Biochemist: An arginine on one of the target's strands, with acidic side chains and other arginines nearby, marks this site. The protein is a bacterial 4a-hydroxytetrahydrobiopterin dehydratase, and the binder is a nanobody.

Target: MEDKTPLNEEEVAQALRTLPGWRVEGKELCKDYRFENFQQINRFLPRLAATIVEQNHHPDFVFAPGEKRLSIRTTTHSTGGLTQADLDLARALEREARS

Starting nanobody: EVQLVESGGGLVQAGGSLRLSCVASGITISKYVMAWYRQPPGNERDWVATIRDDGTTYADSVKGRFTVSRDNAKNTLYLQMNSLEPEDTATYYCWDDDKEIWGQGTLVTVSS

Backbone model:
Amino acid sequence: MEDKTPLNEEEVAQALRTLPGWRVEGKELCKDYRFENFQQINRFLPRLAATIVEQNHHPDFVFAPGEKRLSIRTTTHSTGGLTQADLDLARALEREARS
Amino acid sequence: EVQLVESGGGLVQAGGSLRLSCVASGITISKYVMAWYRQPPGNERDWVATIRDDGTTYADSVKGRFTVSRDNAKNTLYLQMNSLEPEDTATYYCWDDDKEIWGQGTLVTVSS
């Protein structure tokens, strides 16, 4: 069985030290990615989709093309809070954003 | 030098109001994403409110009592805090997401 125990505040704060630009809003882990141009966007969006599939964890996201902003919010709905799955998704997205 | 400076904190009785300001220097504040966080004594920073280019969001504990706004002409982010409660006691920080910087903080103390 998969462990979906919610993380406590200290565990989240520790994890955020290695997740620059990620923050907690209520019960969600969030980042607002800003891009310089559409080449960067066109490179990242397919990787976002692939990462979601590979992680089997589905965030909410909004793409605002006029602002070149991609807002990502992740939470574990079944627990009402953040779990390791949310942190793992954020880390995977950071690896894709840097590559 | 680029920095954010919060002001407007102080001692206030429960039920009172305060307006916090966050003034940017050396930069223009973000038109996209800015936020307010607070750190109660001895605790981690808690999210309060976020303003984006397309709307605002609030923590449940402050919804209906606090309003975030910004005035680009004055290069300032605001937090209007009404119906203050002792649990609102904290150091309040502003965050500029584009620059990934925090302000220095302003202390709000709400006495019963």

Structural biologist: That arginine is the target's Arg69, counting sequentially along each chain rather than by an antibody scheme. Every structure and binding effect here is computed, not measured. Each variant is compared with the template, the best design so far.

Biochemist: In the binder's CDR3, Asp97 forms a salt bridge with target Arg23 and lies near target Asp32. What does p.Asp97Glu do?

Structural biologist: The predicted effect is strongly negative, and no reliable binding arrangement emerges. The charge is unchanged, so the extra methylene may fit poorly between those residues.

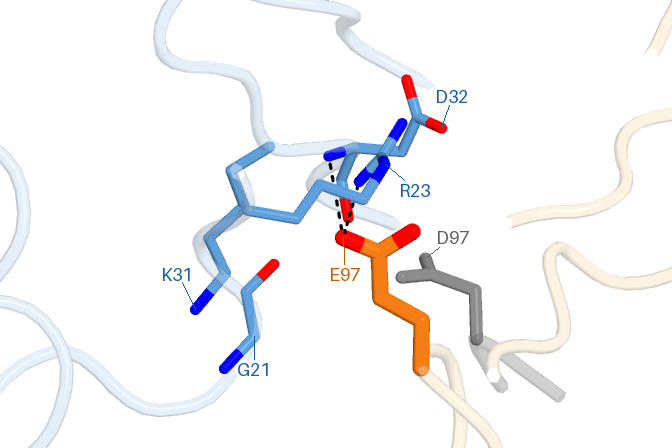
The p.Asp97Glu replacement near target Arg23 and Asp32, with the old side chain gray, the new one orange and target residues blue. Here and below, any dashes link polar atoms that lie close in one sampled model; some don't hold up in repeat predictions, and the text doesn't count them.

Biochemist: The binder's Met34, in CDR1, has no consistent target contact. What about p.Met34Leu?

Structural biologist: It is a much poorer predicted binder, with no dependable placement. Contacts don't explain this; perhaps methionine supports the loop from inside the nanobody.

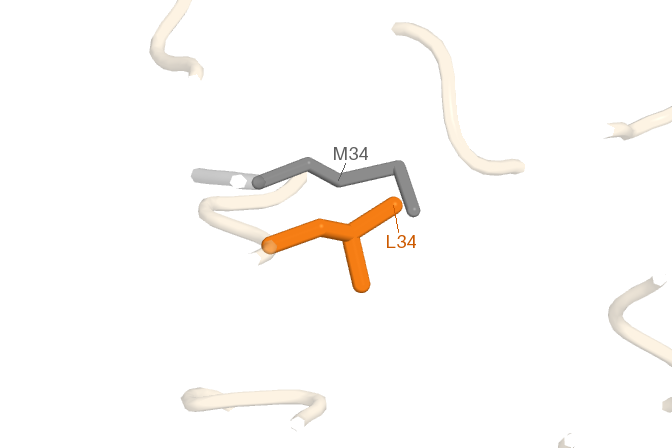
The p.Met34Leu replacement, with no target residue close enough to draw.

Biochemist: Its neighbor Val33 rests against target Asp32. How does p.Val33Thr fare?

Structural biologist: It is far inferior by the score, and its position on the target becomes uncertain. Threonine has nearly valine's shape, so trading a methyl for a hydroxyl may spoil a snug nonpolar contact.

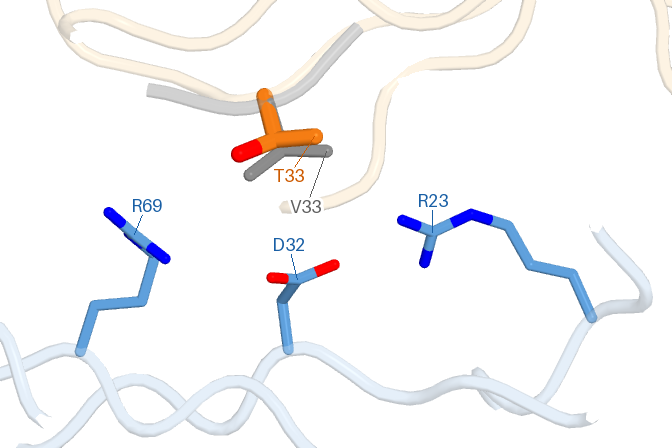
The p.Val33Thr variant overlaid on the template's pose, near target Arg23, Asp32 and Arg69.

Biochemist: In CDR2, Asp53 and Asp54 both form salt bridges with target Arg69, and Asp53 also presses against target Glu67. And p.Asp53Asn/p.Asp54Glu?

Structural biologist: The pair is computed to be highly favorable and becomes the template. Asn53 hydrogen-bonds to target Glu67. Glu54 keeps the Arg69 bridge and reaches target Val62, though it also approaches Glu67's like charge. The binder's framework Tyr37 loses its contacts with target Arg23 and Val24. Relieved repulsion at 53 and longer reach at 54 could both contribute, but this variant cannot separate them.

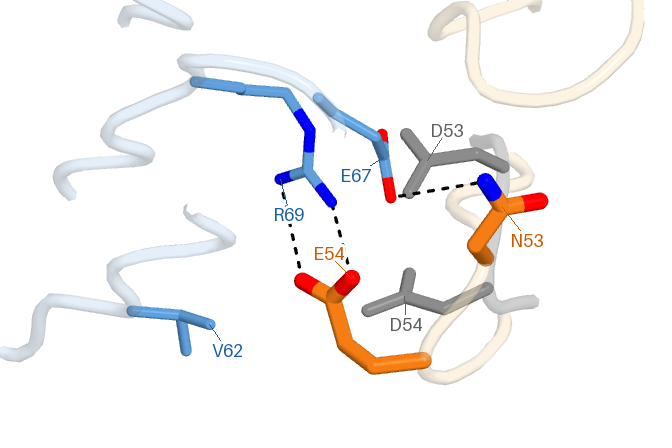
The p.Asp53Asn/p.Asp54Glu replacements beside target Val62, Glu67 and Arg69.

Biochemist: The binder's Tyr32, in CDR1, lies against target Arg34, while Asp97 still pairs with target Arg23. What comes of p.Tyr32His/p.Asp97Asn?

Structural biologist: A large negative effect is predicted, without a credible model of the complex. A smaller ring and a lost charge arrive together, so neither can be singled out.

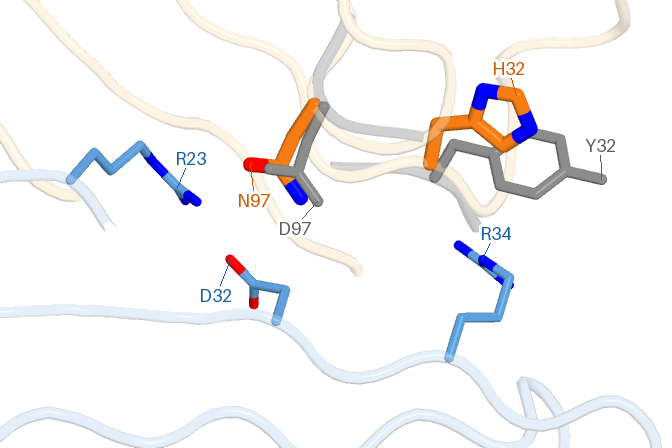
The p.Tyr32His/p.Asp97Asn variant overlaid on the template's pose, near target Arg23, Asp32 and Arg34.

Biochemist: Suppose that same tyrosine against target Arg34 changes alone, as p.Tyr32Glu?

Structural biologist: That gives a better predicted binder, and it is carried forward. Glu32 only grazes Arg34, but the binder's Lys31 gains a hydrogen bond to the backbone of target Gly66. Removing the ring may let CDR1 settle differently, with the acid suiting the nearby positive charge.

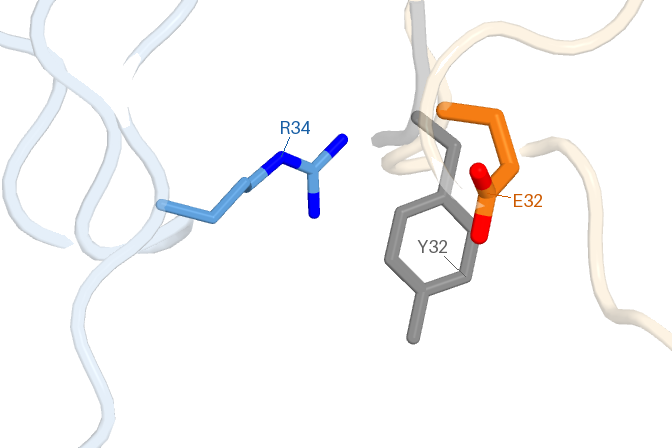
The p.Tyr32Glu replacement beside target Arg34.

Biochemist: In CDR3, Asp97 bridges to target Arg23, and Asp98 now just brushes target Arg34. What of p.Asp97Ser/p.Asp98Tyr?

Structural biologist: The predicted effect is about neutral, so the template stays. Ser97 hardly reaches target Arg23 or Asp32. Target Arg34 gains packing from Tyr98 and a salt bridge from the binder's Glu32, while the binder's Lys31 loses target Gly66 and Glu67. Gains and losses may cancel.

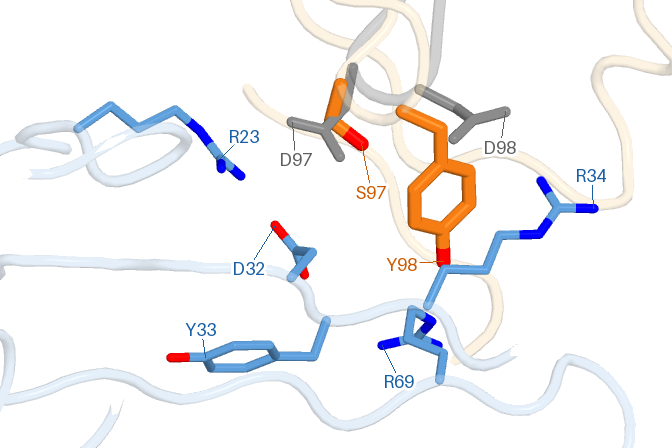
The p.Asp97Ser/p.Asp98Tyr replacements near target Arg23, Asp32 and Arg34.

Biochemist: In CDR2, Asn53 hydrogen-bonds to target Glu67, and Thr57 skims target Glu25 and Arg73. How about p.Asn53Asp/p.Thr57Ser?

Structural biologist: By the score it is markedly inferior, with no trustworthy pose. Restoring an acid beside Glu67 is a plausible cause, although the serine could contribute.

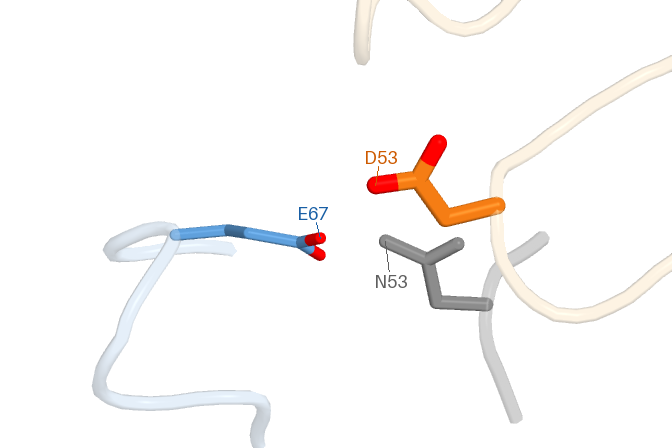
The p.Asn53Asp replacement from this pair, beside target Glu67.

Biochemist: What if p.Asp97Ser comes alone, at the binder position between target Arg23 and Asp32?

Structural biologist: Predicted binding is essentially unchanged, and the template keeps Asp97. Serine makes only glancing contact with either residue, while the binder's Asp98 gains a salt bridge to target Arg34. The Arg23 bridge therefore looks dispensable, perhaps because repulsion from Asp32 disappears with it.

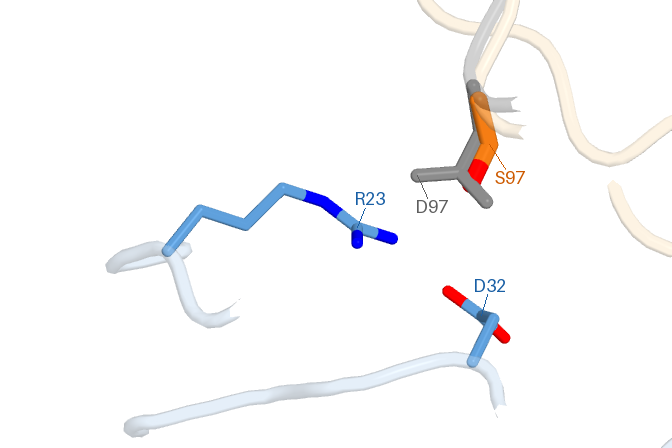
The p.Asp97Ser replacement near target Arg23 and Asp32.

Biochemist: In this template, the binder's Val33 sits against both Asp32 and Arg69 of the target. What happens with p.Val33Asn?

Structural biologist: It is computed to be very unfavorable, and the nanobody finds no convincing placement. Despite its charged neighbors, this position seems to need valine's compact nonpolar surface more than hydrogen-bonding groups.

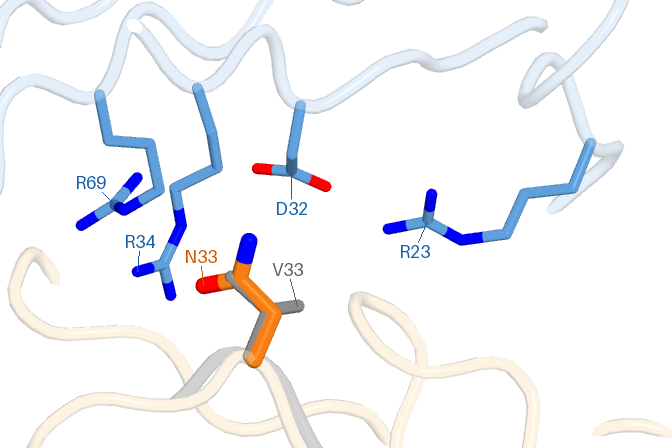
The p.Val33Asn variant overlaid on the template's pose, near target Asp32 and Arg69.

Biochemist: Take that valine again, along with Asp98 at the fringe of target Arg34: p.Val33Thr/p.Asp98Tyr?

Structural biologist: Predicted binding is far poorer, with the arrangement unresolved. Threonine is the likelier cause, since it was unfavorable alone in the starting design and Tyr98 was tolerated alongside Ser97.

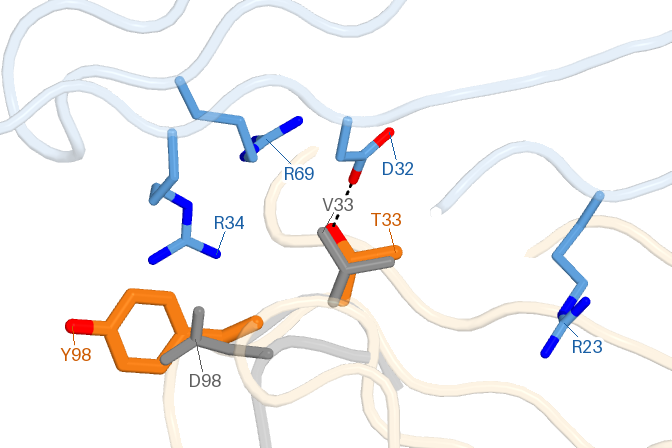
The p.Val33Thr/p.Asp98Tyr replacements near target Asp32, Arg34 and Arg69.

Biochemist: The binder's Glu54 touches target Val62 and pairs with target Arg69, while Asp98 scarcely meets target Arg34. And p.Glu54Asp/p.Asp98Tyr?

Structural biologist: The predicted effect is sharply negative, leaving no reliable pose. A shorter acid may bridge to Arg69 without reaching Val62, as in the starting design, but the tyrosine's share is unknown.

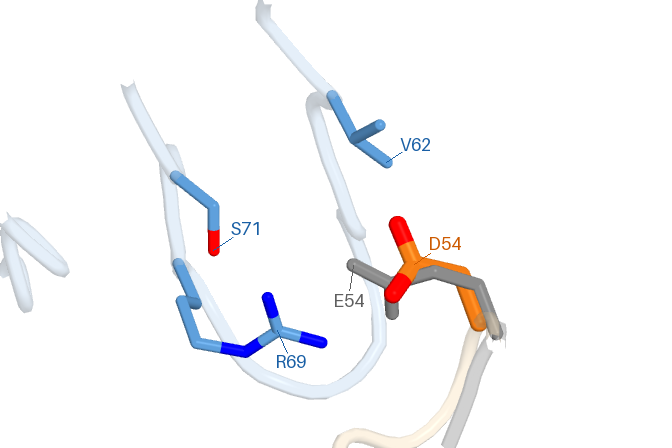
The p.Glu54Asp replacement from this pair, overlaid on the template's pose near target Val62, Arg69 and Ser71.

Biochemist: What about p.Val33Thr/p.Thr57Ser, combining the binder's contact on target Asp32 and Arg69 with its light touch on target Glu25 and Arg73?

Structural biologist: This is a substantially poorer predicted binder, and its docking is uncertain. The hydroxyl at 33 could suffice to explain it, so we learn little about Ser57.

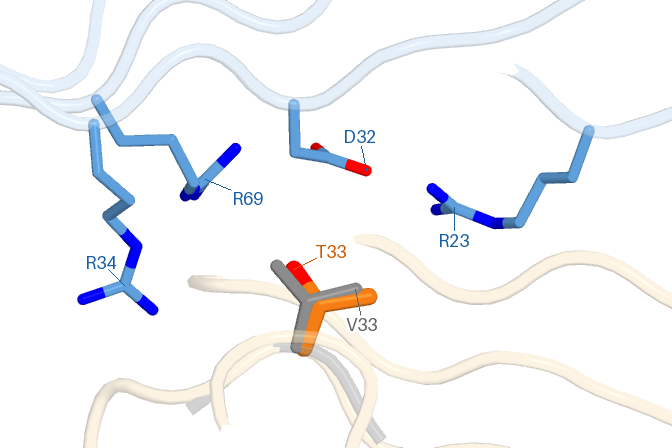
The p.Val33Thr replacement from this pair, overlaid on the template's pose near target Asp32 and Arg69.

Biochemist: How does p.Asn53Asp behave by itself, where the binder's amide hydrogen-bonds to target Glu67 and lies against it?

Structural biologist: It proves far inferior by the score. Asp53 loses both interactions and puts a like charge near Glu67. Elsewhere, the binder's Lys31 loses its bond to target Gly66, and its Trp95 leaves target Arg23. New links from binder Thr57 to target Glu25 and binder Asp98 to target Arg34 don't compensate. This isolates the value of Asn53, probably because an amide can donate a hydrogen bond where a carboxylate repels.

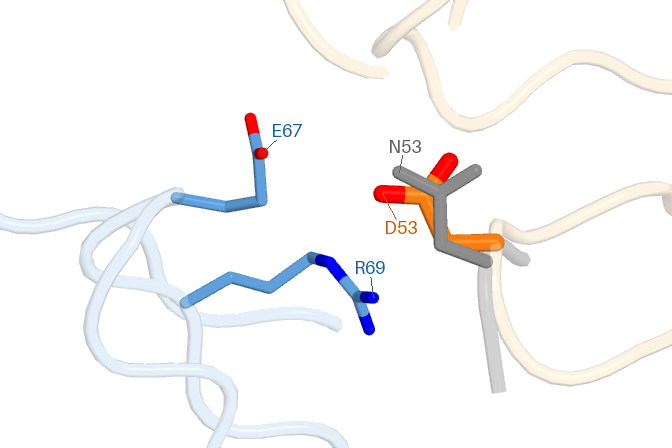
The p.Asn53Asp replacement near target Glu67 and Arg69.

Biochemist: And p.Val33Thr alone in the present template, where the valine meets target Asp32 and Arg69?

Structural biologist: The computed result is strongly unfavorable, again without a dependable complex. The preference for a methyl over a hydroxyl apparently survives the changes in CDR1 and CDR2.

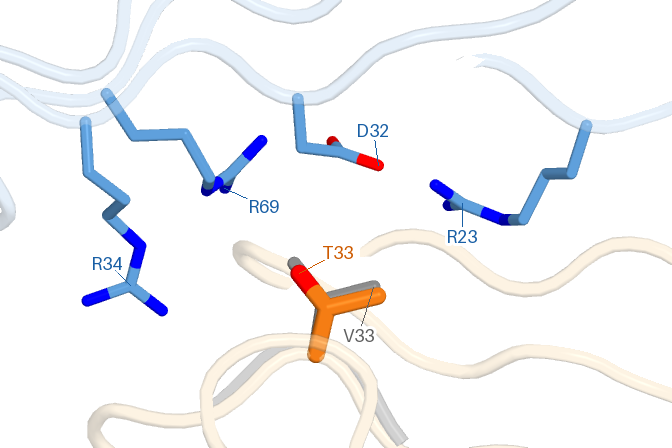
The p.Val33Thr variant overlaid on the template's pose, near target Asp32, Arg34 and Arg69.

Biochemist: In CDR2, Thr50 contacts and hydrogen-bonds to target Glu25. What if it changes along with the valine on target Asp32 and Arg69, in p.Val33Pro/p.Thr50Asp?

Structural biologist: The predicted effect is heavily negative, and no clear binding mode appears. Proline could distort the backbone, and aspartate would face Glu25's like charge. Either might be enough.

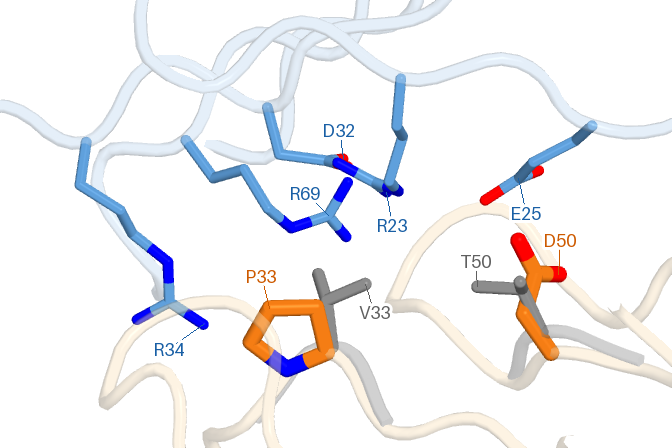
The p.Val33Pro/p.Thr50Asp variant overlaid on the template's pose, near target Glu25, Asp32 and Arg69.

Biochemist: Also in CDR2, Arg52 forms salt bridges with target Glu25 and Asp32, leans on target Arg69, and lies near target Arg23 and Arg73. What does p.Arg52His do?

Structural biologist: It makes a much poorer predicted binder, with no secure placement. Histidine is shorter and mostly neutral, so it probably cannot span both acids. Those bridges seem to outweigh repulsion from the surrounding arginines.

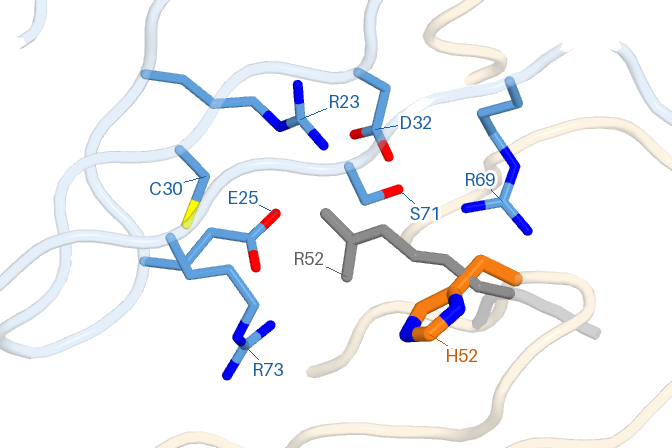
The p.Arg52His variant overlaid on the template's pose, among target Arg23, Glu25, Asp32, Arg69 and Arg73.

Biochemist: With the binder's Val33 on target Asp32 and Arg69, and its Thr50 on target Glu25, how does p.Val33Trp/p.Thr50Gln fare?

Structural biologist: It is computed to be deeply unfavorable and yields no credible pose. Both side chains grow, so crowding is plausible, though neither is isolated.

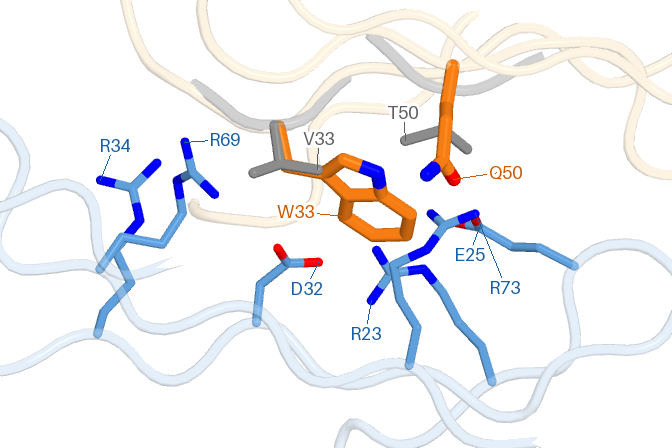
The p.Val33Trp/p.Thr50Gln variant overlaid on the template's pose, near target Glu25, Asp32 and Arg69.

Biochemist: Which design is best overall?

Structural biologist: The one carrying p.Tyr32Glu/p.Asp53Asn/p.Asp54Glu. It is far superior to the start by the score, although its modelled interface is only moderately certain.

Its sequence: EVQLVESGGGLVQAGGSLRLSCVASGITISKEVMAWYRQPPGNERDWVATIRNEGTTYADSVKGRFTVSRDNAKNTLYLQMNSLEPEDTATYYCWDDDKEIWGQGTLVTVSS

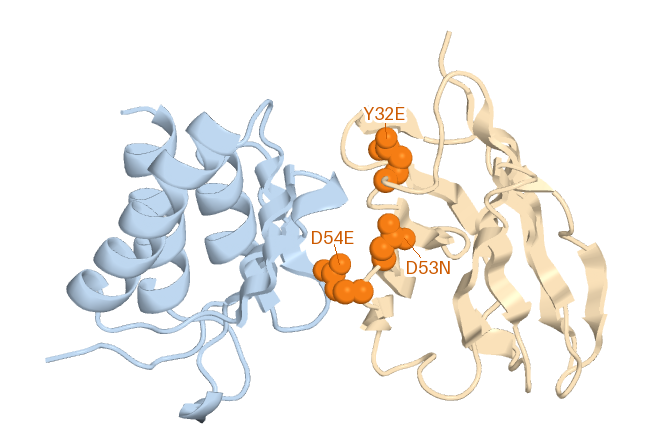
The whole final complex, with the target pale blue, the binder pale orange and side chains that differ from the start as orange spheres.

Biochemist: So what does this target want from a binder?

Structural biologist: The predictions favor a long positive side chain at binder position 52, spanning target Glu25 and Asp32, and a compact nonpolar valine at 33 against target Asp32 and Arg69. They favor a neutral hydrogen-bond donor at 53 facing target Glu67. Glutamate at 54, reaching target Arg69 and Val62, and threonine at 50, bonding to target Glu25, belong to the favored design, though neither changes alone in any variant.

Around that core, the binder's Lys31 meets target Arg34, Gly66 and Glu67, its Trp47 covers target Glu25 and Gly26, and its Trp95 rests on target Arg23. Glutamate is preferred to tyrosine at binder position 32, and 97 accepts a short aspartate or serine.

The binder changes the predictions discourage are an acid at 53, histidine at 52, polar residues at 33, a longer acid at 97 and leucine at 34. Even conservative replacements can carry a large predicted cost on this closely patterned, charged surface.